Client: The target is an HTH arsR-type domain-containing protein, and the site mixes hydrophobic side chains, exposed backbone and charges of both signs. How does a nanobody satisfy all three?

Target: MQYERIFKALSDKTRLRILYVLLKAGKALCICEIMDALQLAHYNISRHMKDLKVTGLVNEKRVGKFIFYALDDSGNRFIKDIIKAVDSIPGNDFRDDMGRLKKRLSLREDNKCVIGILKNGISK

Starting nanobody: QVQLVESGGALVQPGGSLRLSCAASGFTIRIATVRWYRQAPGKEREWVAGMIGSSSSASYEDSVKGRFTISRDDARNTVYLQMNSLKPEDTAVYYCNVEYWEEYWGQGTQVTVSS

Structure prediction before any mutation:
């Protein structure tokens, strides 16, 4: 276990924002939803996700044309404790991200991710 | 493979209480969204209660608010629905629903409230 790499991953504000929205959503998010929540481009989210995946904090799954991400709470005790620490962060620091996430999630059709081009091309 | 198994459904008299359980396997529910739905004969399935992610706060459909309590036991990987002050209109098949990568459903457990 490379514990210092996990703490280094958490010390980046964007990666912390990603972890927070994944945790509070309580479900896997597609990349377009994370992009809309954080207002960041695809390449930016993808780069940070690669770093988070190497730590074992997040997993990805491809479903059709969508890439989904979720926290990995099935890991060892240390990973579970890290997730608990993120869960304890007061919500006001991420209020805007969560507001945008909530709005984006309301666009799901039959509880499925809507393509990143929501008539107005949100994810291009 | 993810499996959800509900239990605890029974025949009870009006005013009685029941506790439903939903045991999850193949998946850890601690940070997932957990819900209960119910379907009465001849009606559409309706949402009853839910807890989003690791949150300890819960939401309820208006007709059950104050009578039903959703909870989870992460150590047992189990979701509960405590149902108090049961009424005949609560008669339904109750379904456990868990969302994480996908949406998962249990097979249902029958609750009958009758004199």
């Amino acid at each position: 276990m490379q514990y210092e790499r996990i703490f280094k991953a958490l010390s980046d504000k964007t990666r912390l924002r990603i972890l927070y929205v994944l945790l509070k959503a309580g479900k896997a998010l597609c990349i377009c939803e994370i992009m809309d929540a954080l207002q960041l481009a695809h390449y930016n989210i993808s780069r940070h996700m690669k770093d988070l995946k190497v730590t074992g904090l997040v997993n990805e799954k491809r479903v059709g044309k969508f890439i989904f991400y979720a926290l990995d709470d099935s890991g060892n005790r240390f990973i579970k404790d890290i997730i608990k620490a993120v869960d304890s962060i007061p919500g006001n620091d991420f209020r805007d991200d969560m507001g945008r996430l909530k709005k984006r999630l309301s666009l799901r059709e039959d509880n499925k991710c809507v393509i990143g081009i929501l008539k107005n091309g949100i994810s291009k | 493979q993810v499996q959800l198994v509900e239990s605890g459904g029974a025949l009870v008299q009006p005013g009685g209480s029941l506790r439903l359980s939903c045991a999850a396997s193949g998946f850890t529910i601690r940070i997932a969204t957990v819900r209960w739905y119910r379907q009465a004969p001849g009606k559409e399935r309706e949402w009853v209660a839910g807890m989003i992610g690791s949150s300890s706060s819960a939401s309820y459909e208006d007709s059950v608010k104050g009578r039903f309590t959703i909870s989870r036991d992460d150590a047992r990987n189990t979701v509960y629905l405590q149902m108090n002050s049961l009424k005949p209109e609560d008669t339904a098949v109750y379904y456990c629903n868990v969302e994480y990568w996908e949406e998962y459903w249990g097979q249902g457990t029958q609750v009958t409230v009758s004199s």

Consultant: All structures and binding effects here are model predictions, not experimental findings. Numbering is sequential along each chain, not an antibody scheme. Initially, the binder's CDR1 lies against target L23, G26, L71 and D73, CDR2 reaches target D87, and CDR3 meets the strands and neighbouring loops. Each mutant is made from, and compared with, the best design so far, the incumbent.

Client: What does G to S at position 53 do to the strength of the complex?

Consultant: It is predicted to weaken it. This CDR2 glycine grazes target G26, while serine finds no lasting partner. Binder T33, S54 and E99 lose bonds to target G26, D87 and R108 respectively, suggesting a shifted fit.

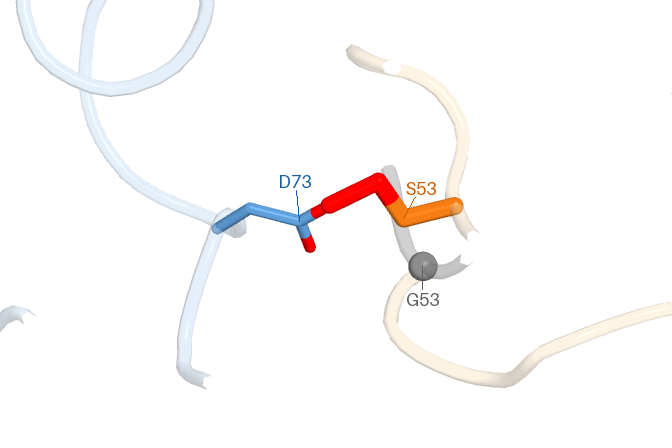
G to S at position 53 near target D73, with the old binder overlaid on the new pose (old side chain gray, new orange, target blue). In every panel, a dashed line is a polar contact in that particular model; the text follows the consensus of the predictions, so the two can differ.

Client: If we introduce Y to H at position 100, should the binder improve?

Consultant: No, expect a decline. Histidine keeps this CDR3 residue's backbone pairing with target A28 and contact with A70, but loses the hydrogen bond to target L71's backbone, probably for lack of reach.

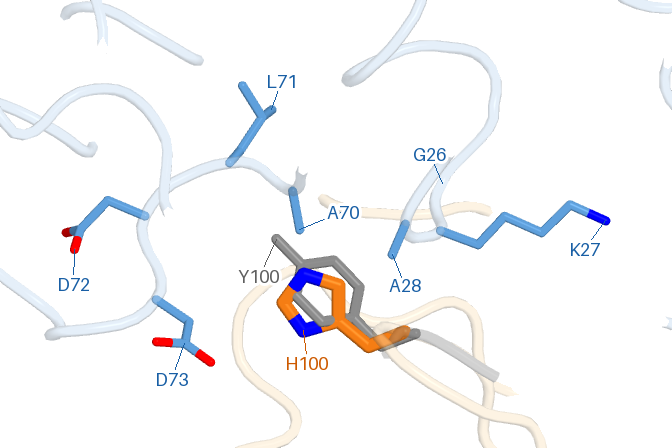
Y to H at position 100, with target A28, A70 and L71.

Client: What's the verdict on S to T at position 54?

Consultant: Neutral, with predicted binding about unchanged. Threonine keeps the hydrogen bond from CDR2 to target D87, and its added packing there brings no evident benefit. Serine stays.

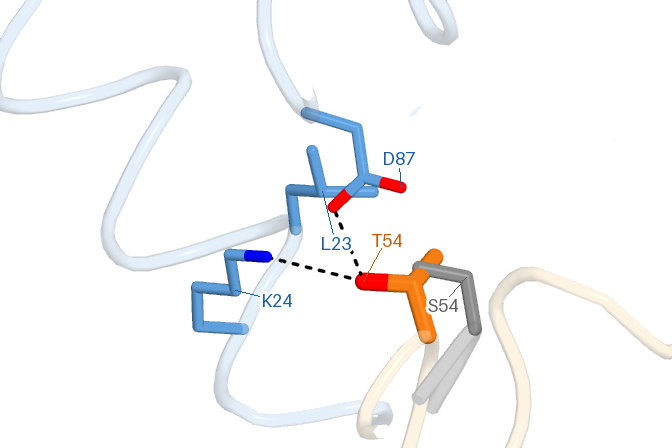
S to T at position 54, with target L23, K24 and D87.

Client: Rate E to Q at position 99: helps, hurts, or neutral?

Consultant: It hurts predicted binding badly. This CDR3 glutamate forms salt bridges with target K27 and R108 and a hydrogen bond with N111. Glutamine, similarly sized but neutral, yields no reliable complex, so the charge probably matters.

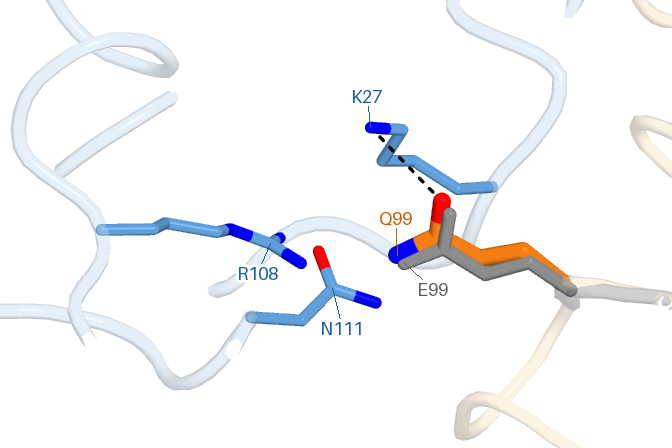
E to Q at position 99, with target K27, R108 and N111.

Client: Is binding preserved, improved, or reduced following W to S at position 101?

Consultant: Greatly reduced, in the prediction. The CDR3 tryptophan rests against target A28 and strand residues N59 to K61 and F68 to A70. Serine presumably cannot cover that surface, and the mutant has no dependable placement.

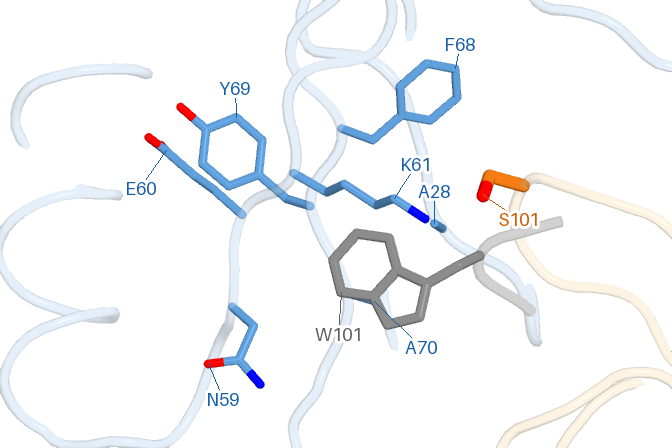
W to S at position 101, overlaid on the earlier pose, with target N59, K61 and F68.

Client: Would you expect S to R at position 54 to help engagement?

Consultant: No, I expect it to hinder. Arginine swaps serine's hydrogen bond for a salt bridge and packing with target D87. Those contacts don't explain the decline, though immobilising a long side chain may be costly.

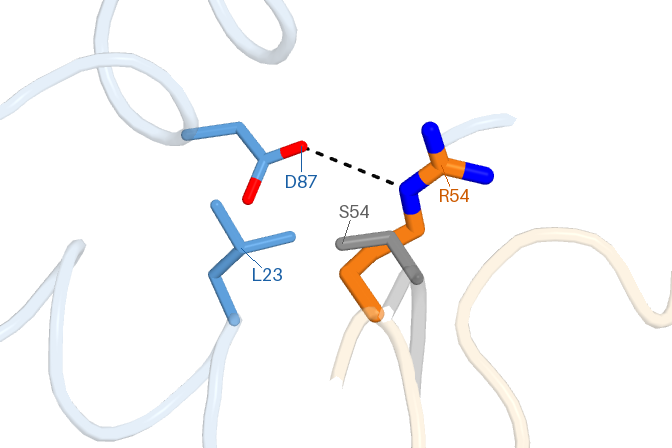
S to R at position 54, with target L23 and D87.

Client: What does R to S at position 35 do to the complex?

Consultant: It weakens it in the model. Serine removes a CDR1 positive charge near target K27, but makes no steady contact, and binder E99 loses its salt bridge to target R108. Arginine may help position that glutamate.

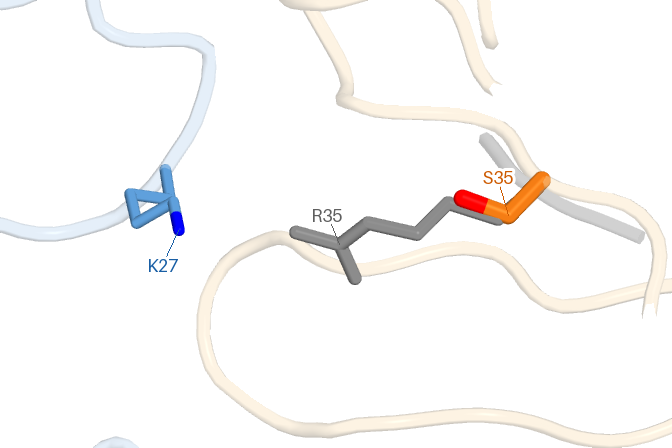
R to S at position 35, with target K27.

Client: If we introduce Y to W at position 100, should we expect improvement?

Consultant: Yes, improvement is expected, and this becomes the incumbent. Tryptophan keeps the target A28 and A70 contacts and adds packing against G26 and K27. The broader ring apparently outweighs losing the hydrogen bond to target L71. Binder E102 also trades its salt bridge with target K61 for contact with V63.

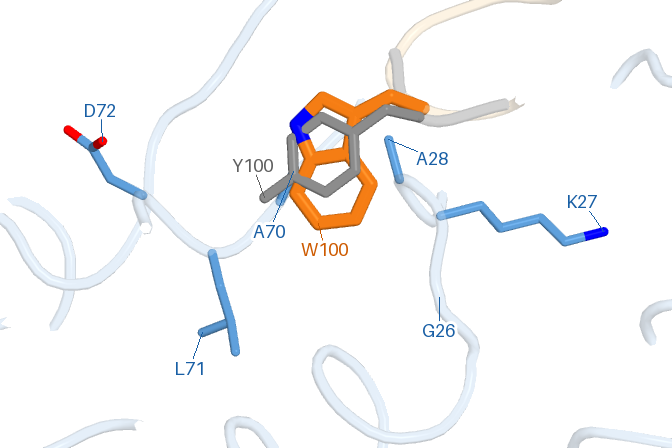
Y to W at position 100, with target G26, K27, A28 and A70.

Client: What's the verdict on G to L at position 53?

Consultant: Unfavourable, with weaker predicted binding. Leucine gains no stable contact, while binder R30, I31 and S54 lose interactions with target D73, L23 and D87 respectively. Its bulk may displace the loops.

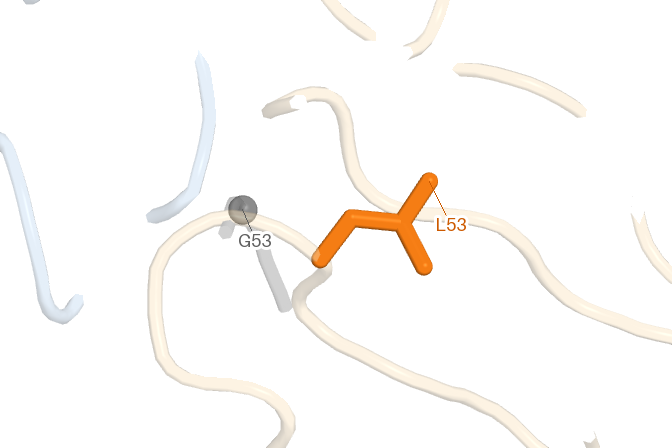
G to L at position 53, with the old binder overlaid on the new pose and no target residue close enough to draw.

Client: How would you rate T to I at position 33?

Consultant: It is predicted to hurt severely. This CDR1 threonine hydrogen-bonds to target G26's backbone through both its own backbone and its hydroxyl. Isolatedly swapping in isoleucine removes the hydroxyl and adds bulk, plausibly why no convincing complex emerges.

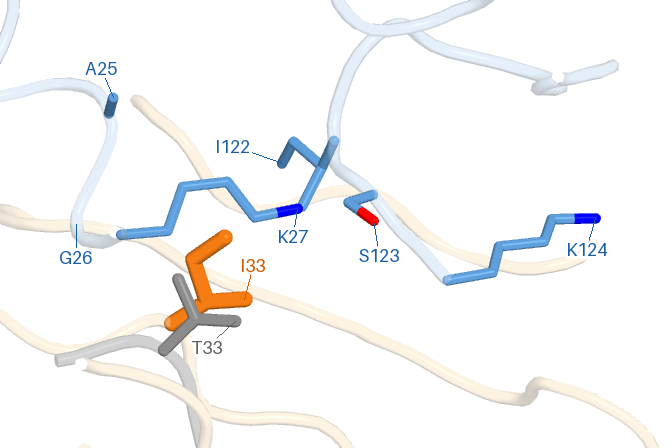
T to I at position 33, with target A25, G26 and K27.

Client: Is binding preserved, improved, or reduced following A to K at position 32?

Consultant: Improved, by prediction, so the replacement joins W100 in the incumbent. Alanine only brushes target G26; lysine also brushes D73, perhaps attracted by its negative charge. Binder W100 gains packing with target L71, and binder E103 a hydrogen bond to target N111.

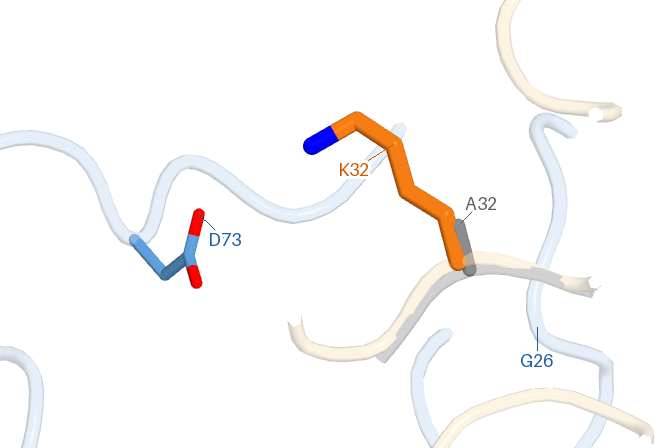
A to K at position 32, with target G26 and D73.

Client: Would you expect W to L at position 101 to help?

Consultant: No, I expect much poorer engagement. Leucine is hydrophobic, yet gives no trustworthy bound arrangement. The target's strands seem to need tryptophan's broad, flat ring.

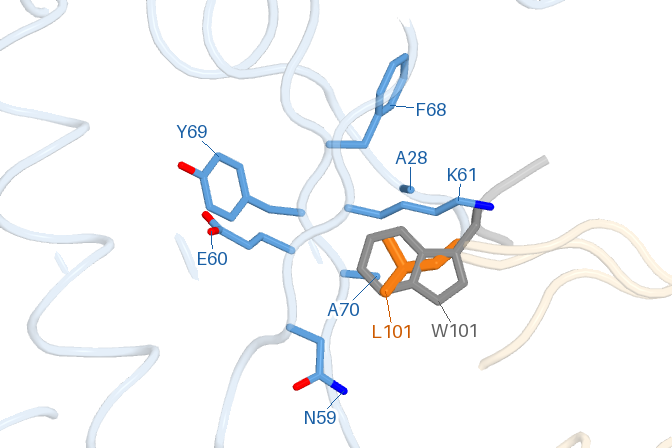
W to L at position 101, with target N59, K61, F68 and A70.

Client: What does G to P at position 53 do to binding strength?

Consultant: It lowers the predicted strength. Proline sits more firmly against target G26, and binder T33 gains a hydrogen bond to target A25's backbone, so contacts don't explain this. The loop may need glycine's backbone freedom.

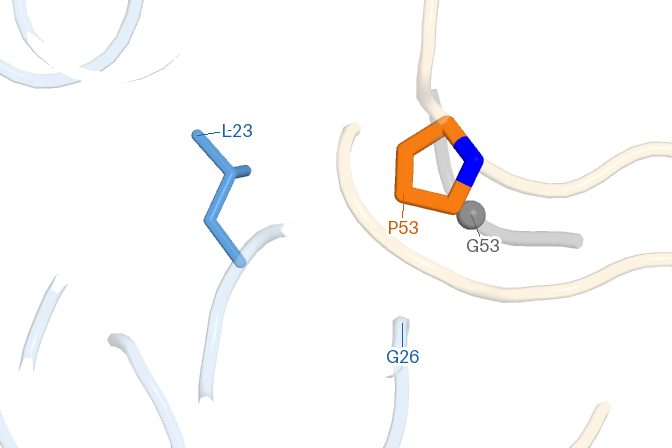
G to P at position 53, with target L23 and G26.

Client: If we introduce T to G at position 33, should the binder improve?

Consultant: No, expect a decline. Backbone pairing with target G26 survives, but the hydroxyl's bond goes, and new contacts between binder W100 and target D73 apparently don't compensate. Glycine costs less than isoleucine, perhaps because it crowds nothing.

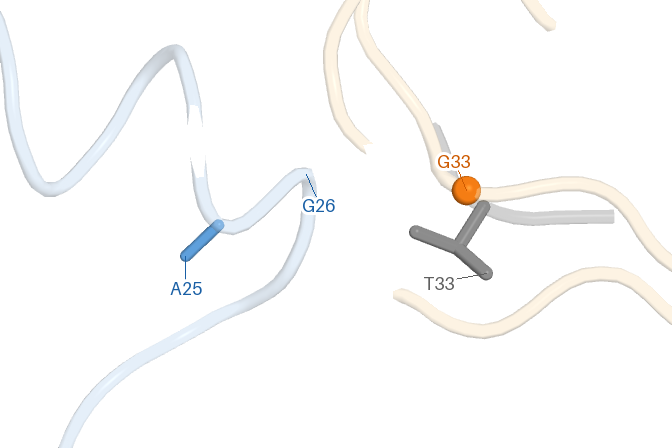
T to G at position 33, with target A25 and G26.

Client: What's the verdict on K to P at position 32?

Consultant: Very unfavourable, with much weaker predicted binding. The charge near target D73 disappears, as do the contacts of binder W100 with target L71 and binder E103 with target N111. Since uncharged alanine is tolerated, proline may also distort CDR1.

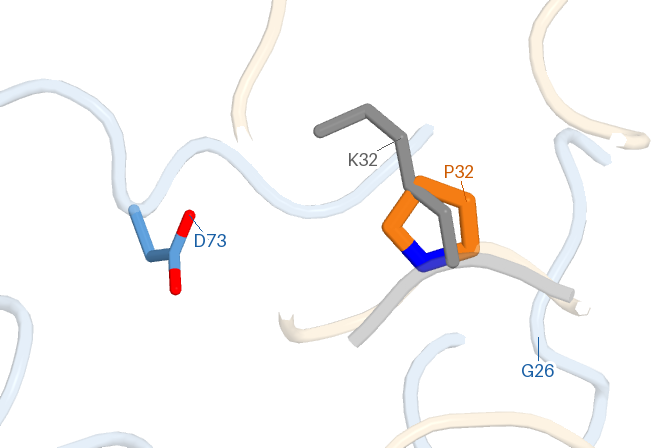
K to P at position 32, with target G26 and D73.

Client: Rate E to Y at position 99: helps, hurts, or neutral?

Consultant: It hurts greatly in the model. Tyrosine still touches target K27 and hydrogen-bonds to R108 and N111, but both salt bridges vanish. As with glutamine, polarity seems no substitute for charge.

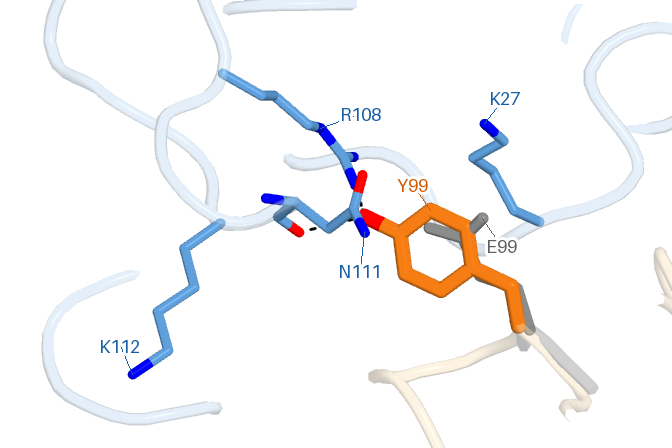
E to Y at position 99, with target K27, R108 and N111.

Client: Is binding preserved, improved, or reduced following R to V at position 30?

Consultant: Predicted binding improves, making this the incumbent. The CDR1 arginine forms a salt bridge with target D73 but sits near positive K80. Valine holds no steady contact, while binder K32 and W100 now pack against target D73, with W100 also hydrogen-bonding to it. Removing arginine plausibly relieves repulsion and frees the aspartate.

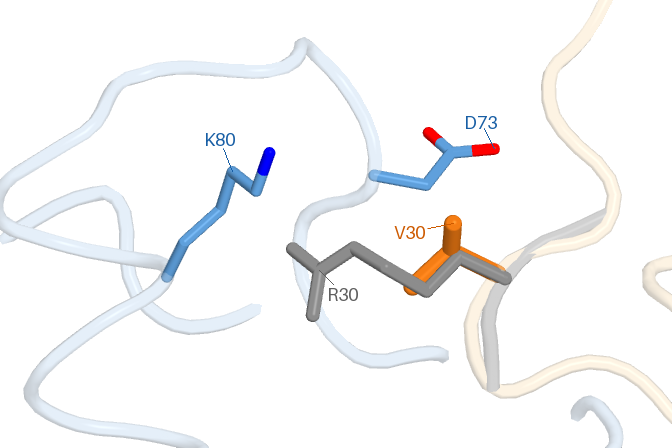
R to V at position 30, with target D73 and K80.

Client: Which design is best overall?

Consultant: The one combining Y to W at position 100, A to K at position 32 and R to V at position 30. It is predicted to bind far better than the start, with a confidently modelled interface in which binder K32 forms a salt bridge with target D73.

Final nanobody: QVQLVESGGALVQPGGSLRLSCAASGFTIVIKTVRWYRQAPGKEREWVAGMIGSSSSASYEDSVKGRFTISRDDARNTVYLQMNSLKPEDTAVYYCNVEWWEEYWGQGTQVTVSS

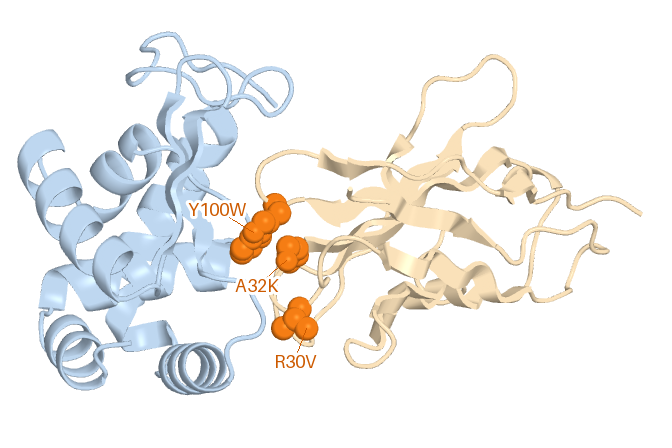
The final complex, with the target pale blue, the binder pale orange and changed side chains as orange spheres.

Client: What does this target want from a binder?

Consultant: In CDR3, the predictions favor a negative charge at 99 for target K27 and R108, tryptophan at 100 between the target's G26 loop and A70 strand, and tryptophan at 101 across the strands. In CDR1, they favor threonine at 33 for target G26's backbone, lysine at 32 for target D73, and valine over arginine at 30. In CDR2, they favor glycine at 53 and a small hydroxyl side chain at 54 for target D87.

They argue against neutralising binder position 99, shrinking 100 or 101, removing the hydroxyl at 33, or putting proline at 32 or serine at 35. They also favor judging each charge in its surroundings, since adding a salt bridge or removing an apparent repulsion can still leave a design worse.